Interviewer: The target is a sugar-binding protein from Gammaproteobacteria, and the binder is a nanobody. Residues are numbered sequentially along each chain.
Target sequence: MTNPPTATRPITPENCRYYMTYTGIQLPLKLVNELEPGAISNRNTYFLAEYDDAGRVTLCQKVVYGEIELEHRYHYHDNGNLKRAEILNAENETHVMQYTEQGRMIAI
Starting nanobody: QVQLQESGGGLVQAGGSLRLSCAVSGITSDFLAMYWYRQAPGKQRELVAIIYGDGSTNYADSAKGRFTISRDNTKNTVYLQMDNLKPEDTAVYYCNALLPAGSYWGQGTQVTVSS

The predicted pose of the binder on its target:
Amino acid sequence: MTNPPTATRPITPENCRYYMTYTGIQLPLKLVNELEPGAISNRNTYFLAEYDDAGRVTLCQKVVYGEIELEHRYHYHDNGNLKRAEILNAENETHVMQYTEQGRMIAI
Amino acid sequence: QVQLQESGGGLVQAGGSLRLSCAVSGITSDFLAMYWYRQAPGKQRELVAIIYGDGSTNYADSAKGRFTISRDNTKNTVYLQMDNLKPEDTAVYYCNALLPAGSYWGQGTQVTVSS
């Protein structure tokens, strides 16, 4: 990188989208009611999601009053099925869900 | 707010059976998973059984063949049926619910197995 960092500008990941909420209990979370990036500045609560090049969600955060209250990280099998979800709450408690290539939950 | 309440513990003679219940309130949807853990005096807490949202289950080696985790059709209560109990099963038993927003613990119920 040949220039000074641009950290003073608003930081929005290039594959980052914003949502009001989610629906259901399946993983990855189904995020709904997409928000324009400019609409989040006046909200107490929103969801942020990052995506890989295949369009699959890899990170989901619930942001409440500027703090991350919930974070999910998703990893996928080569066939595209969910392999692992890491769920981290505001208390730094981590829960891991794992899945076979066929989509069956694995105890861990 | 999500609350879990265990019940069904007590004193039982070796070889006997108990059924623990974990009633969940404050939610309107299913769980990702429900867990039973136990902690004996002076020991670390250990996993006993898991039931996932799809109904599949898994068990610690110490519980296989003797304990059965299940949920009723209303999906707000999870059970642990404990058969052929042994003195080493003596512990406080805790339920834990995993939801998309994180996990929640009950206060525990005492199980005491006399020899």
């Amino acid at each position: 990188m040949t220039n000074p960092p641009t950290a003073t500008r608003p930081i929005t990941p290039e594959n980052c989208r914003y949502y009001m909420t989610y629906t259901g209990i399946q993983l990855p979370l189904k995020l709904v009611n997409e928000l324009e990036p400019g609409a989040i500045s006046n909200r107490n609560t929103y969801f942020l999601a990052e995506y890989d090049d295949a369009g699959r969600v890899t990170l989901c955060q619930k942001v409440v009053y500027g703090e991350i209250e919930l974070e999910h990280r998703y990893h996928y099998h080569d066939n595209g099925n969910l392999k692992r979800a890491e769920i981290l709450n505001a208390e730094n408690e981590t829960h891991v869900m794992q899945y076979t290539e066929q989509g069956r939950m694995i105890a861990i | 707010q999500v609350q879990l309440q265990e019940s069904g513990g007590g004193l039982v003679q070796a070889g006997g059976s108990l059924r623990l219940s974990c009633a969940v309130s404050g939610i309107t949807s299913d769980f990702l998973a429900m867990y039973w853990y136990r902690q004996a005096p002076g020991k670390q807490r250990e996993l006993v059984a898991i039931i996932y949202g799809d109904g599949s289950t898994n068990y610690a080696d110490s519980a296989k063949g003797r304990f059965t985790i299940s949920r009723d059709n209303t999906k707000n209560t999870v059970y642990l049926q404990m058969d052929n109990l042994k003195p080493e099963d003596t512990a406080v038993y805790y339920c834990n619910a995993l939801l998309p927003a994180g996990s929640y613990w009950g206060q525990g119920t005492q199980v005491t197995v006399s020899s």
Every structure and binding effect discussed here is a computed estimate, and only experiments could confirm it. Is binding to the target enhanced by the T28→S, A33→P, N58→R variant?

Designer: No, it is predicted to be greatly diminished, so the starting design stays the incumbent. T28 and A33, both in CDR1, have no steady contact with the target, and N58 in CDR2 only grazes the target's A107. The variant's modelled placement is too uncertain to read new contacts. Proline stiffens a backbone and arginine brings bulk and charge, so either could be disruptive, but the three edits can't be separated.

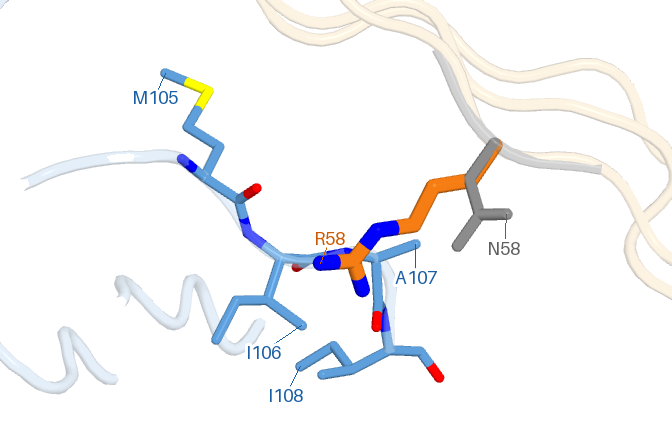
N58→R near the target's M105, I106, A107 and I108, with the old side chain in gray, the new one in orange and the target's residues in blue; the variant is laid onto the earlier design's pose. These views use one predicted model apiece and draw its polar contacts as dashes; the text counts only contacts that most of the models share.

Interviewer: Where does the S103→L variant stand relative to the incumbent in terms of binding the target?

Designer: Behind it, by a plain margin, in the predictions. The edit is not kept. S103 is in CDR3, where this small polar residue rests against the target's H95. With leucine there, the prediction no longer settles on a trustworthy pose, so no replacement contact can be named. My inference is that the spot has little room for a larger side chain.

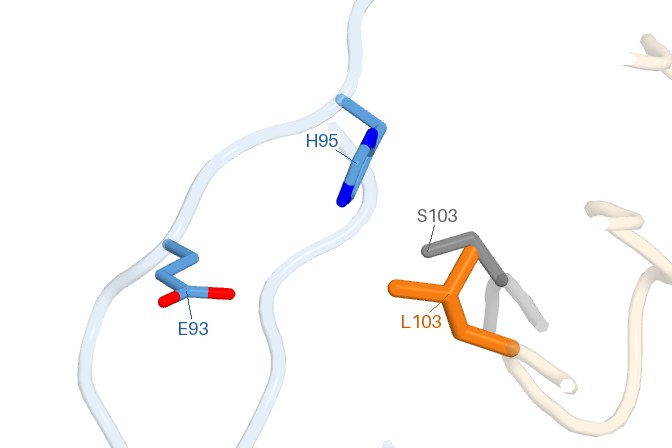
S103→L beside the target's E93 and H95.

Interviewer: Is the Y52→N variant predicted to strengthen or weaken binding to the target?

Designer: Neither; predicted binding stays about the same, and the incumbent keeps its tyrosine. Y52, in CDR2, lies against the target's M97, M105 and A107. The shorter, polar asparagine holds on to M105 alone. Meanwhile the binder's I50 picks up a contact with M105, which may offset part of the loss.

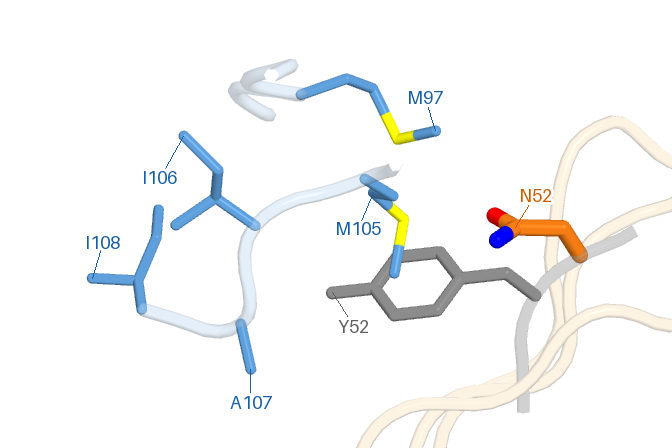
Y52→N near the target's M97, M105, I106, A107 and I108.

Interviewer: Same position, different residue. Is binding to the target enhanced by the Y52→V variant?

Designer: Yes, it is predicted to be enhanced, and V52 carries forward into the new incumbent. On paper valine looks no better than asparagine: it too gives up M97 and A107 and keeps M105. The contact list therefore doesn't explain the gain. A plausible reason is polarity, since valine is greasy, like the methionine it meets, and asparagine is not.

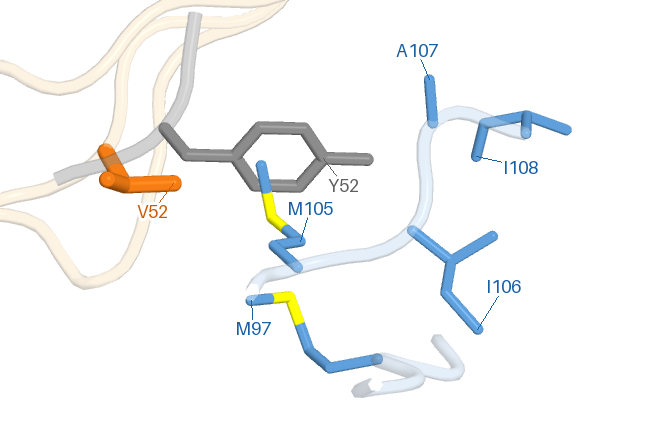
Y52→V near the target's M97, M105, I106, A107 and I108.

Interviewer: Now to the other end of CDR2. Where does the N58→M variant stand relative to the incumbent?

Designer: Ahead of it, according to the predictions, so M58 joins V52 in the incumbent. N58 touches only the target's A107. Methionine, longer and nonpolar, reaches M105, I106 and A107 together. The likely benefit is more greasy surface buried against a greasy stretch of the target.

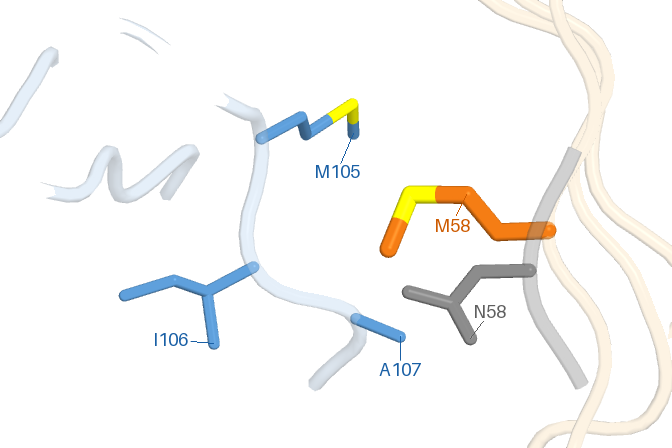
N58→M against the target's M105, I106 and A107.

Interviewer: Next come three edits at once: D54→S, A101→V, G102→S. Is this variant predicted to strengthen or weaken binding to the target?

Designer: It is predicted to strengthen it, and all three edits are kept. In CDR2, D54 has no steady target contact, whereas S54 sits against the target's R104 and M105 and its side chain hydrogen-bonds to the backbone of M105. In CDR3, A101 makes only marginal contacts, while V101 nestles among Y22, L29, F47 and L70. G102 has slight contacts with I87 and N89, and S102 has no steady one. The pose also shifts: V52 gains M97 and A107, and L32 trades I25 for M97. Better-filled greasy space around V101 may help, but this design can't say which edit matters most.

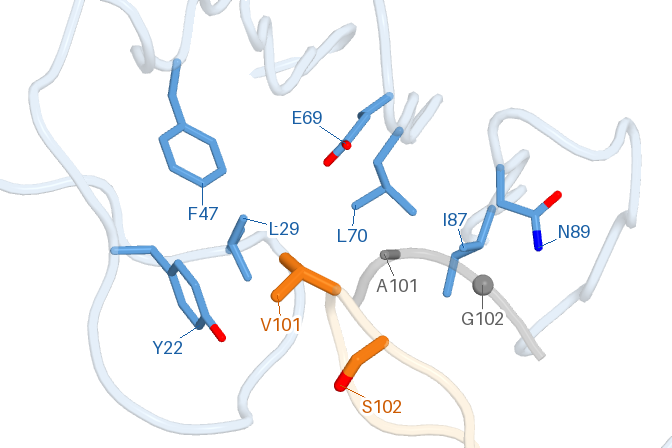
A101→V and G102→S near the target's Y22, L29, F47, E69, L70, I87 and N89.

Interviewer: Is binding to the target enhanced by the P100→W variant?

Designer: No, it is predicted to be greatly diminished, and P100 stays. This CDR3 proline rests on the target's I25, and its backbone hydrogen-bonds to H72. Tryptophan touches both Y22 and I25 but loses that backbone bond. So extra aromatic surface doesn't appear to pay for its bulk here.

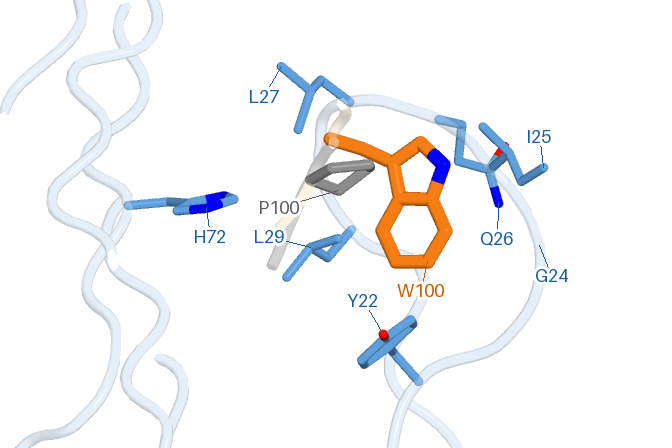
P100→W near the target's Y22, G24, I25, Q26, L27, L29 and H72.

Interviewer: A subtler one in CDR1. Where does the L32→I variant stand relative to the incumbent?

Designer: Far behind it, in the predictions, so L32 remains. Both residues contact the target's L27 and M97, so the direct contacts don't account for the drop. The changes are next door: the binder's Y35 loses its hydrogen bond to H95, and V52 loses M97 and A107, while L98 gains I87. Isoleucine is as greasy as leucine but branched differently, and that change of shape may unsettle its neighbors.

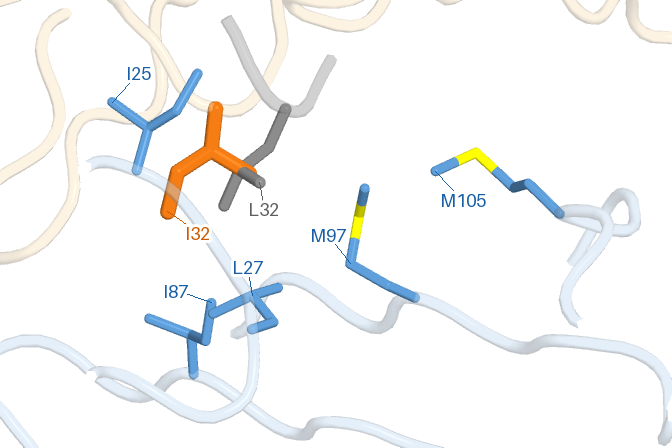
L32→I near the target's I25, L27, I87, M97 and M105.

Interviewer: Is the D30→G, L32→N, V52→F variant predicted to strengthen or weaken binding to the target?

Designer: To weaken it, and by a lot; none of the three is kept. D30 only brushes the target's I25, but L32 is set against L27 and M97, and V52 against M97, M105 and A107. The variant has no pose reliable enough to show what replaces them. Polar asparagine is a doubtful match for L27 and M97, though the blame can't be divided among the edits.

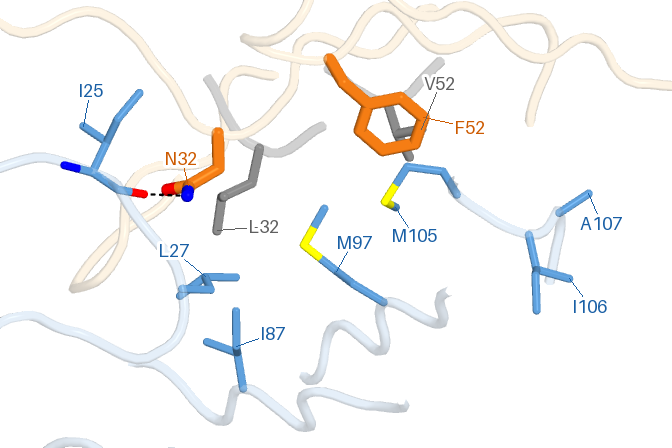
L32→N and V52→F near the target's I25, L27, I87, M97, M105, I106 and A107.

Interviewer: Back to CDR3. Is binding to the target enhanced by the V101→A variant?

Designer: No, the prediction is a large loss, and V101 stays. Alanine keeps Y22 and F47 but gives up L29 and L70. Its backbone gains a hydrogen bond to the target's K62, and S103 gains one to N89, yet V52 loses M97 and A107, and S54 loses R104. The simplest inference is that alanine is too small to fill the space valine occupies.

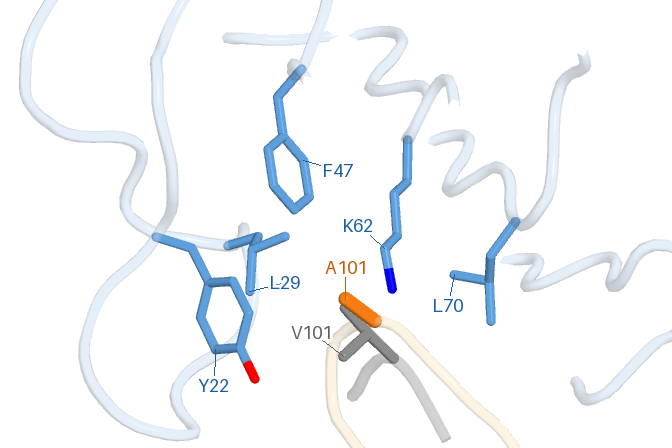
V101→A near the target's Y22, L29, F47, K62 and L70.

Interviewer: And with a charge there instead, where does the V101→D variant stand relative to the incumbent?

Designer: About level with it, as predicted, so the incumbent keeps valine. Aspartate also loses L29 and L70, but it forms a salt bridge with the target's K62 and a hydrogen bond to Y22. Elsewhere, Y35 loses its hydrogen bond to H95, and V52 loses M97. The new charge pairing plausibly makes up for the lost greasy contact.

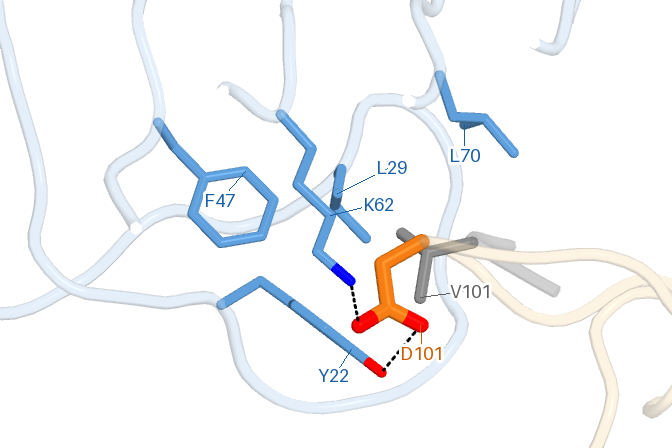
V101→D near the target's Y22, L29, F47, K62 and L70.

Interviewer: Is the Y35→V variant predicted to strengthen or weaken binding to the target?

Designer: It is predicted to weaken it severely, and Y35 is retained. This CDR1 tyrosine both stacks against the target's H95 and hydrogen-bonds to it. Valine has no steady contact with the target at all, and the pose shifts, costing V52 its contacts with M97 and A107. Valine can't hydrogen-bond through its side chain, which probably accounts for part of the loss.

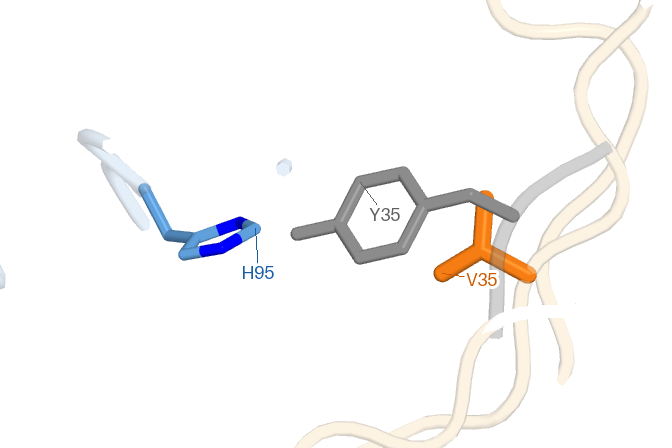
Y35→V beside the target's H95.

Interviewer: Is binding to the target enhanced by the S103→G variant?

Designer: No, it is essentially unaltered in the predictions, and serine stays. In the incumbent S103 only skims the target's E93, and glycine has no steady contact. Little is there to lose, which fits the flat result.

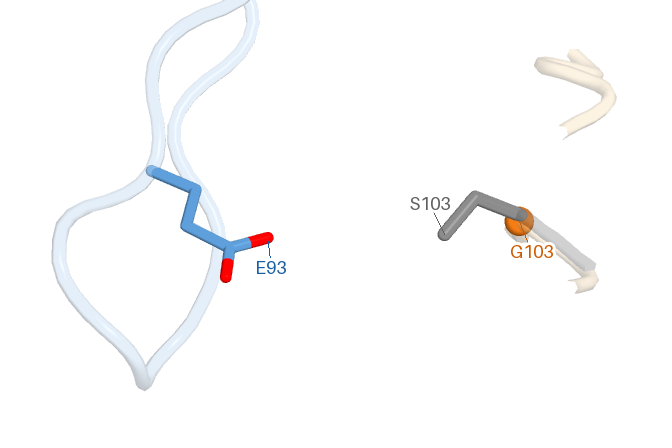
S103→G beside the target's E93.

Interviewer: What about a larger polar residue: where does the S103→N variant stand relative to the incumbent?

Designer: Far behind, by prediction, so S103 stays. Asparagine makes slight contacts with the target's N89, E93 and H95, more than serine does. But L32 and V52 both lose M97, and S54 loses R104. As with leucine here, the added size may be the trouble.

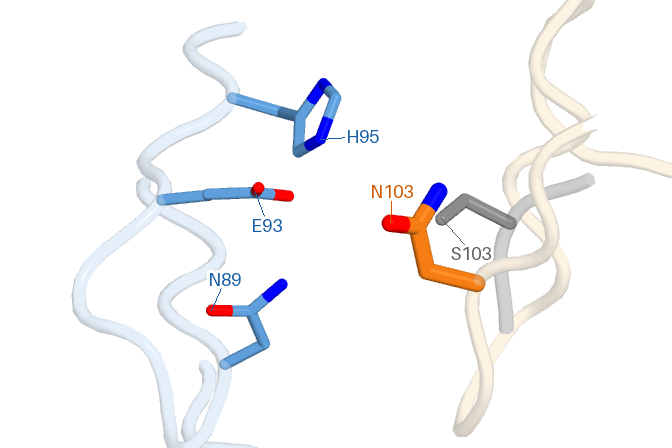
S103→N near the target's N89, E93 and H95.

Interviewer: Is the V52→W, S54→I, S103→R variant predicted to strengthen or weaken binding to the target?

Designer: To weaken it markedly, so none of these edits is carried forward. V52 is in contact with M97, M105 and A107, S54 is bonded to the backbone of M105, and S103 is near E93. No dependable pose emerges for the variant. All three side chains grow, and isoleucine can't replace serine's hydrogen bond, but the effects are not separable.

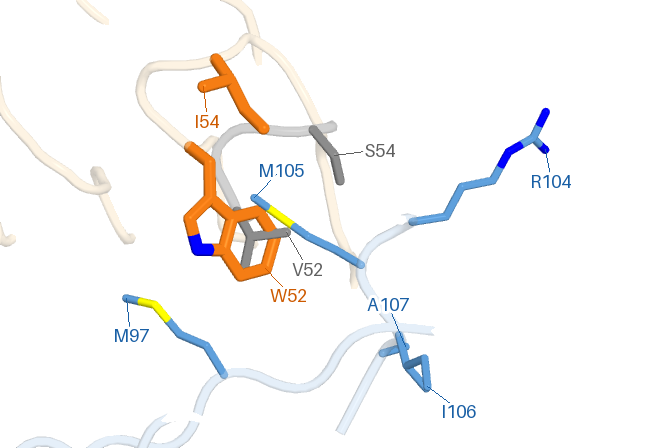
V52→W and S54→I near the target's M97, R104, M105, I106 and A107.

Interviewer: Is binding to the target enhanced by the Y35→K, S56→Q, L98→R variant?

Designer: No, it is predicted to be greatly diminished, and the incumbent stands. Y35 and L98 both lie against the target's H95, while S56 touches I106 and its side chain hydrogen-bonds to the backbone of A107. The variant's pose is too unsure to interpret. Swapping an aromatic and a greasy residue for two positive charges is a likely problem, though no single edit can be blamed.

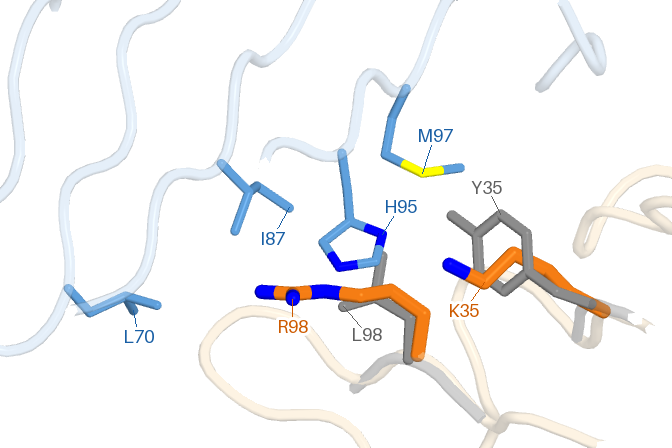
Y35→K and L98→R near the target's L70, I87, H95 and M97, with the variant laid onto the earlier design's pose.

Interviewer: Where does the S54→Y, S56→E, M58→L variant stand relative to the incumbent?

Designer: Far behind it in the predictions, and all three edits are dropped. Y54 leaves R104 and M105 for a faint touch on I25 and Q26. E56 hydrogen-bonds to the backbone of M105 rather than A107, and L58 meets M105 and I106 instead of A107 and I108. Y35 also loses its bond to H95. The larger residues at 54 and 56 may push this loop out of place, but the edits came together.

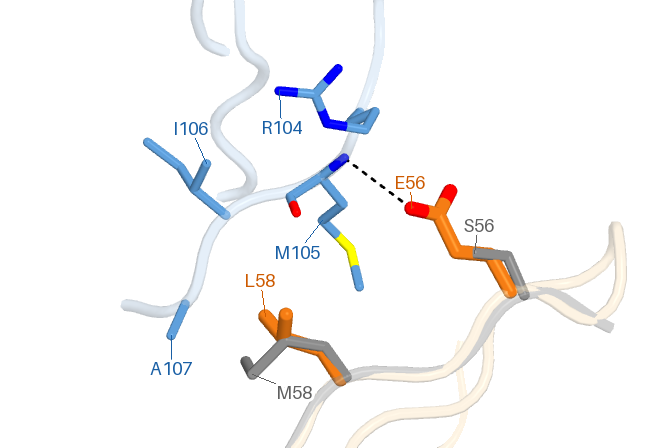
S56→E and M58→L near the target's R104, M105, I106 and A107, with the old binder laid onto the new pose.

Interviewer: That was the last edit. Which design is best overall?

Designer: The one carrying Y52→V, D54→S, N58→M, A101→V and G102→S. It is predicted to bind far better than the starting design, through an interface modelled with moderate confidence.
Final design: QVQLQESGGGLVQAGGSLRLSCAVSGITSDFLAMYWYRQAPGKQRELVAIIVGSGSTMYADSAKGRFTISRDNTKNTVYLQMDNLKPEDTAVYYCNALLPVSSYWGQGTQVTVSS

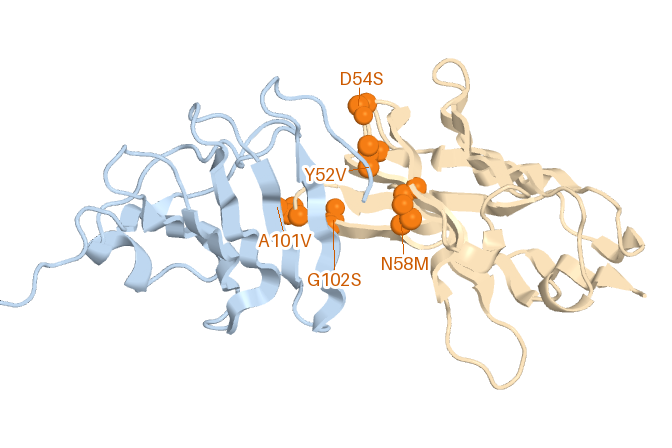
The whole final complex, with the target in pale blue, the binder in pale orange, and the side chains that differ from the start as orange spheres.

Interviewer: So what does this target want from a binder?

Designer: The predictions favor greasy side chains of the right size, anchored by a few polar contacts. At 101, valine suits the pocket of Y22, L29, F47 and L70; alanine falls short, while aspartate holds level, perhaps by pairing with K62. At 52, valine outdoes both tyrosine and asparagine against M105, and at 58 methionine outdoes asparagine along the 105–108 stretch. L32 is worth keeping exactly, since even isoleucine costs a lot, and so are P100 and Y35, whose partner is H95.

Small residues look best at 103, where serine and glycine tie and leucine and asparagine both lose. The serines at 54 and 56 bond to the target's backbone and seem worth keeping, as does L98 against H95, but their replacements were only tried in company, so that advice is tentative. The same doubt covers large aromatics at 52. What the predictions warn against most clearly is adding bulk at 100 or 103, trimming 101 to alanine, or giving up the tyrosine at 35.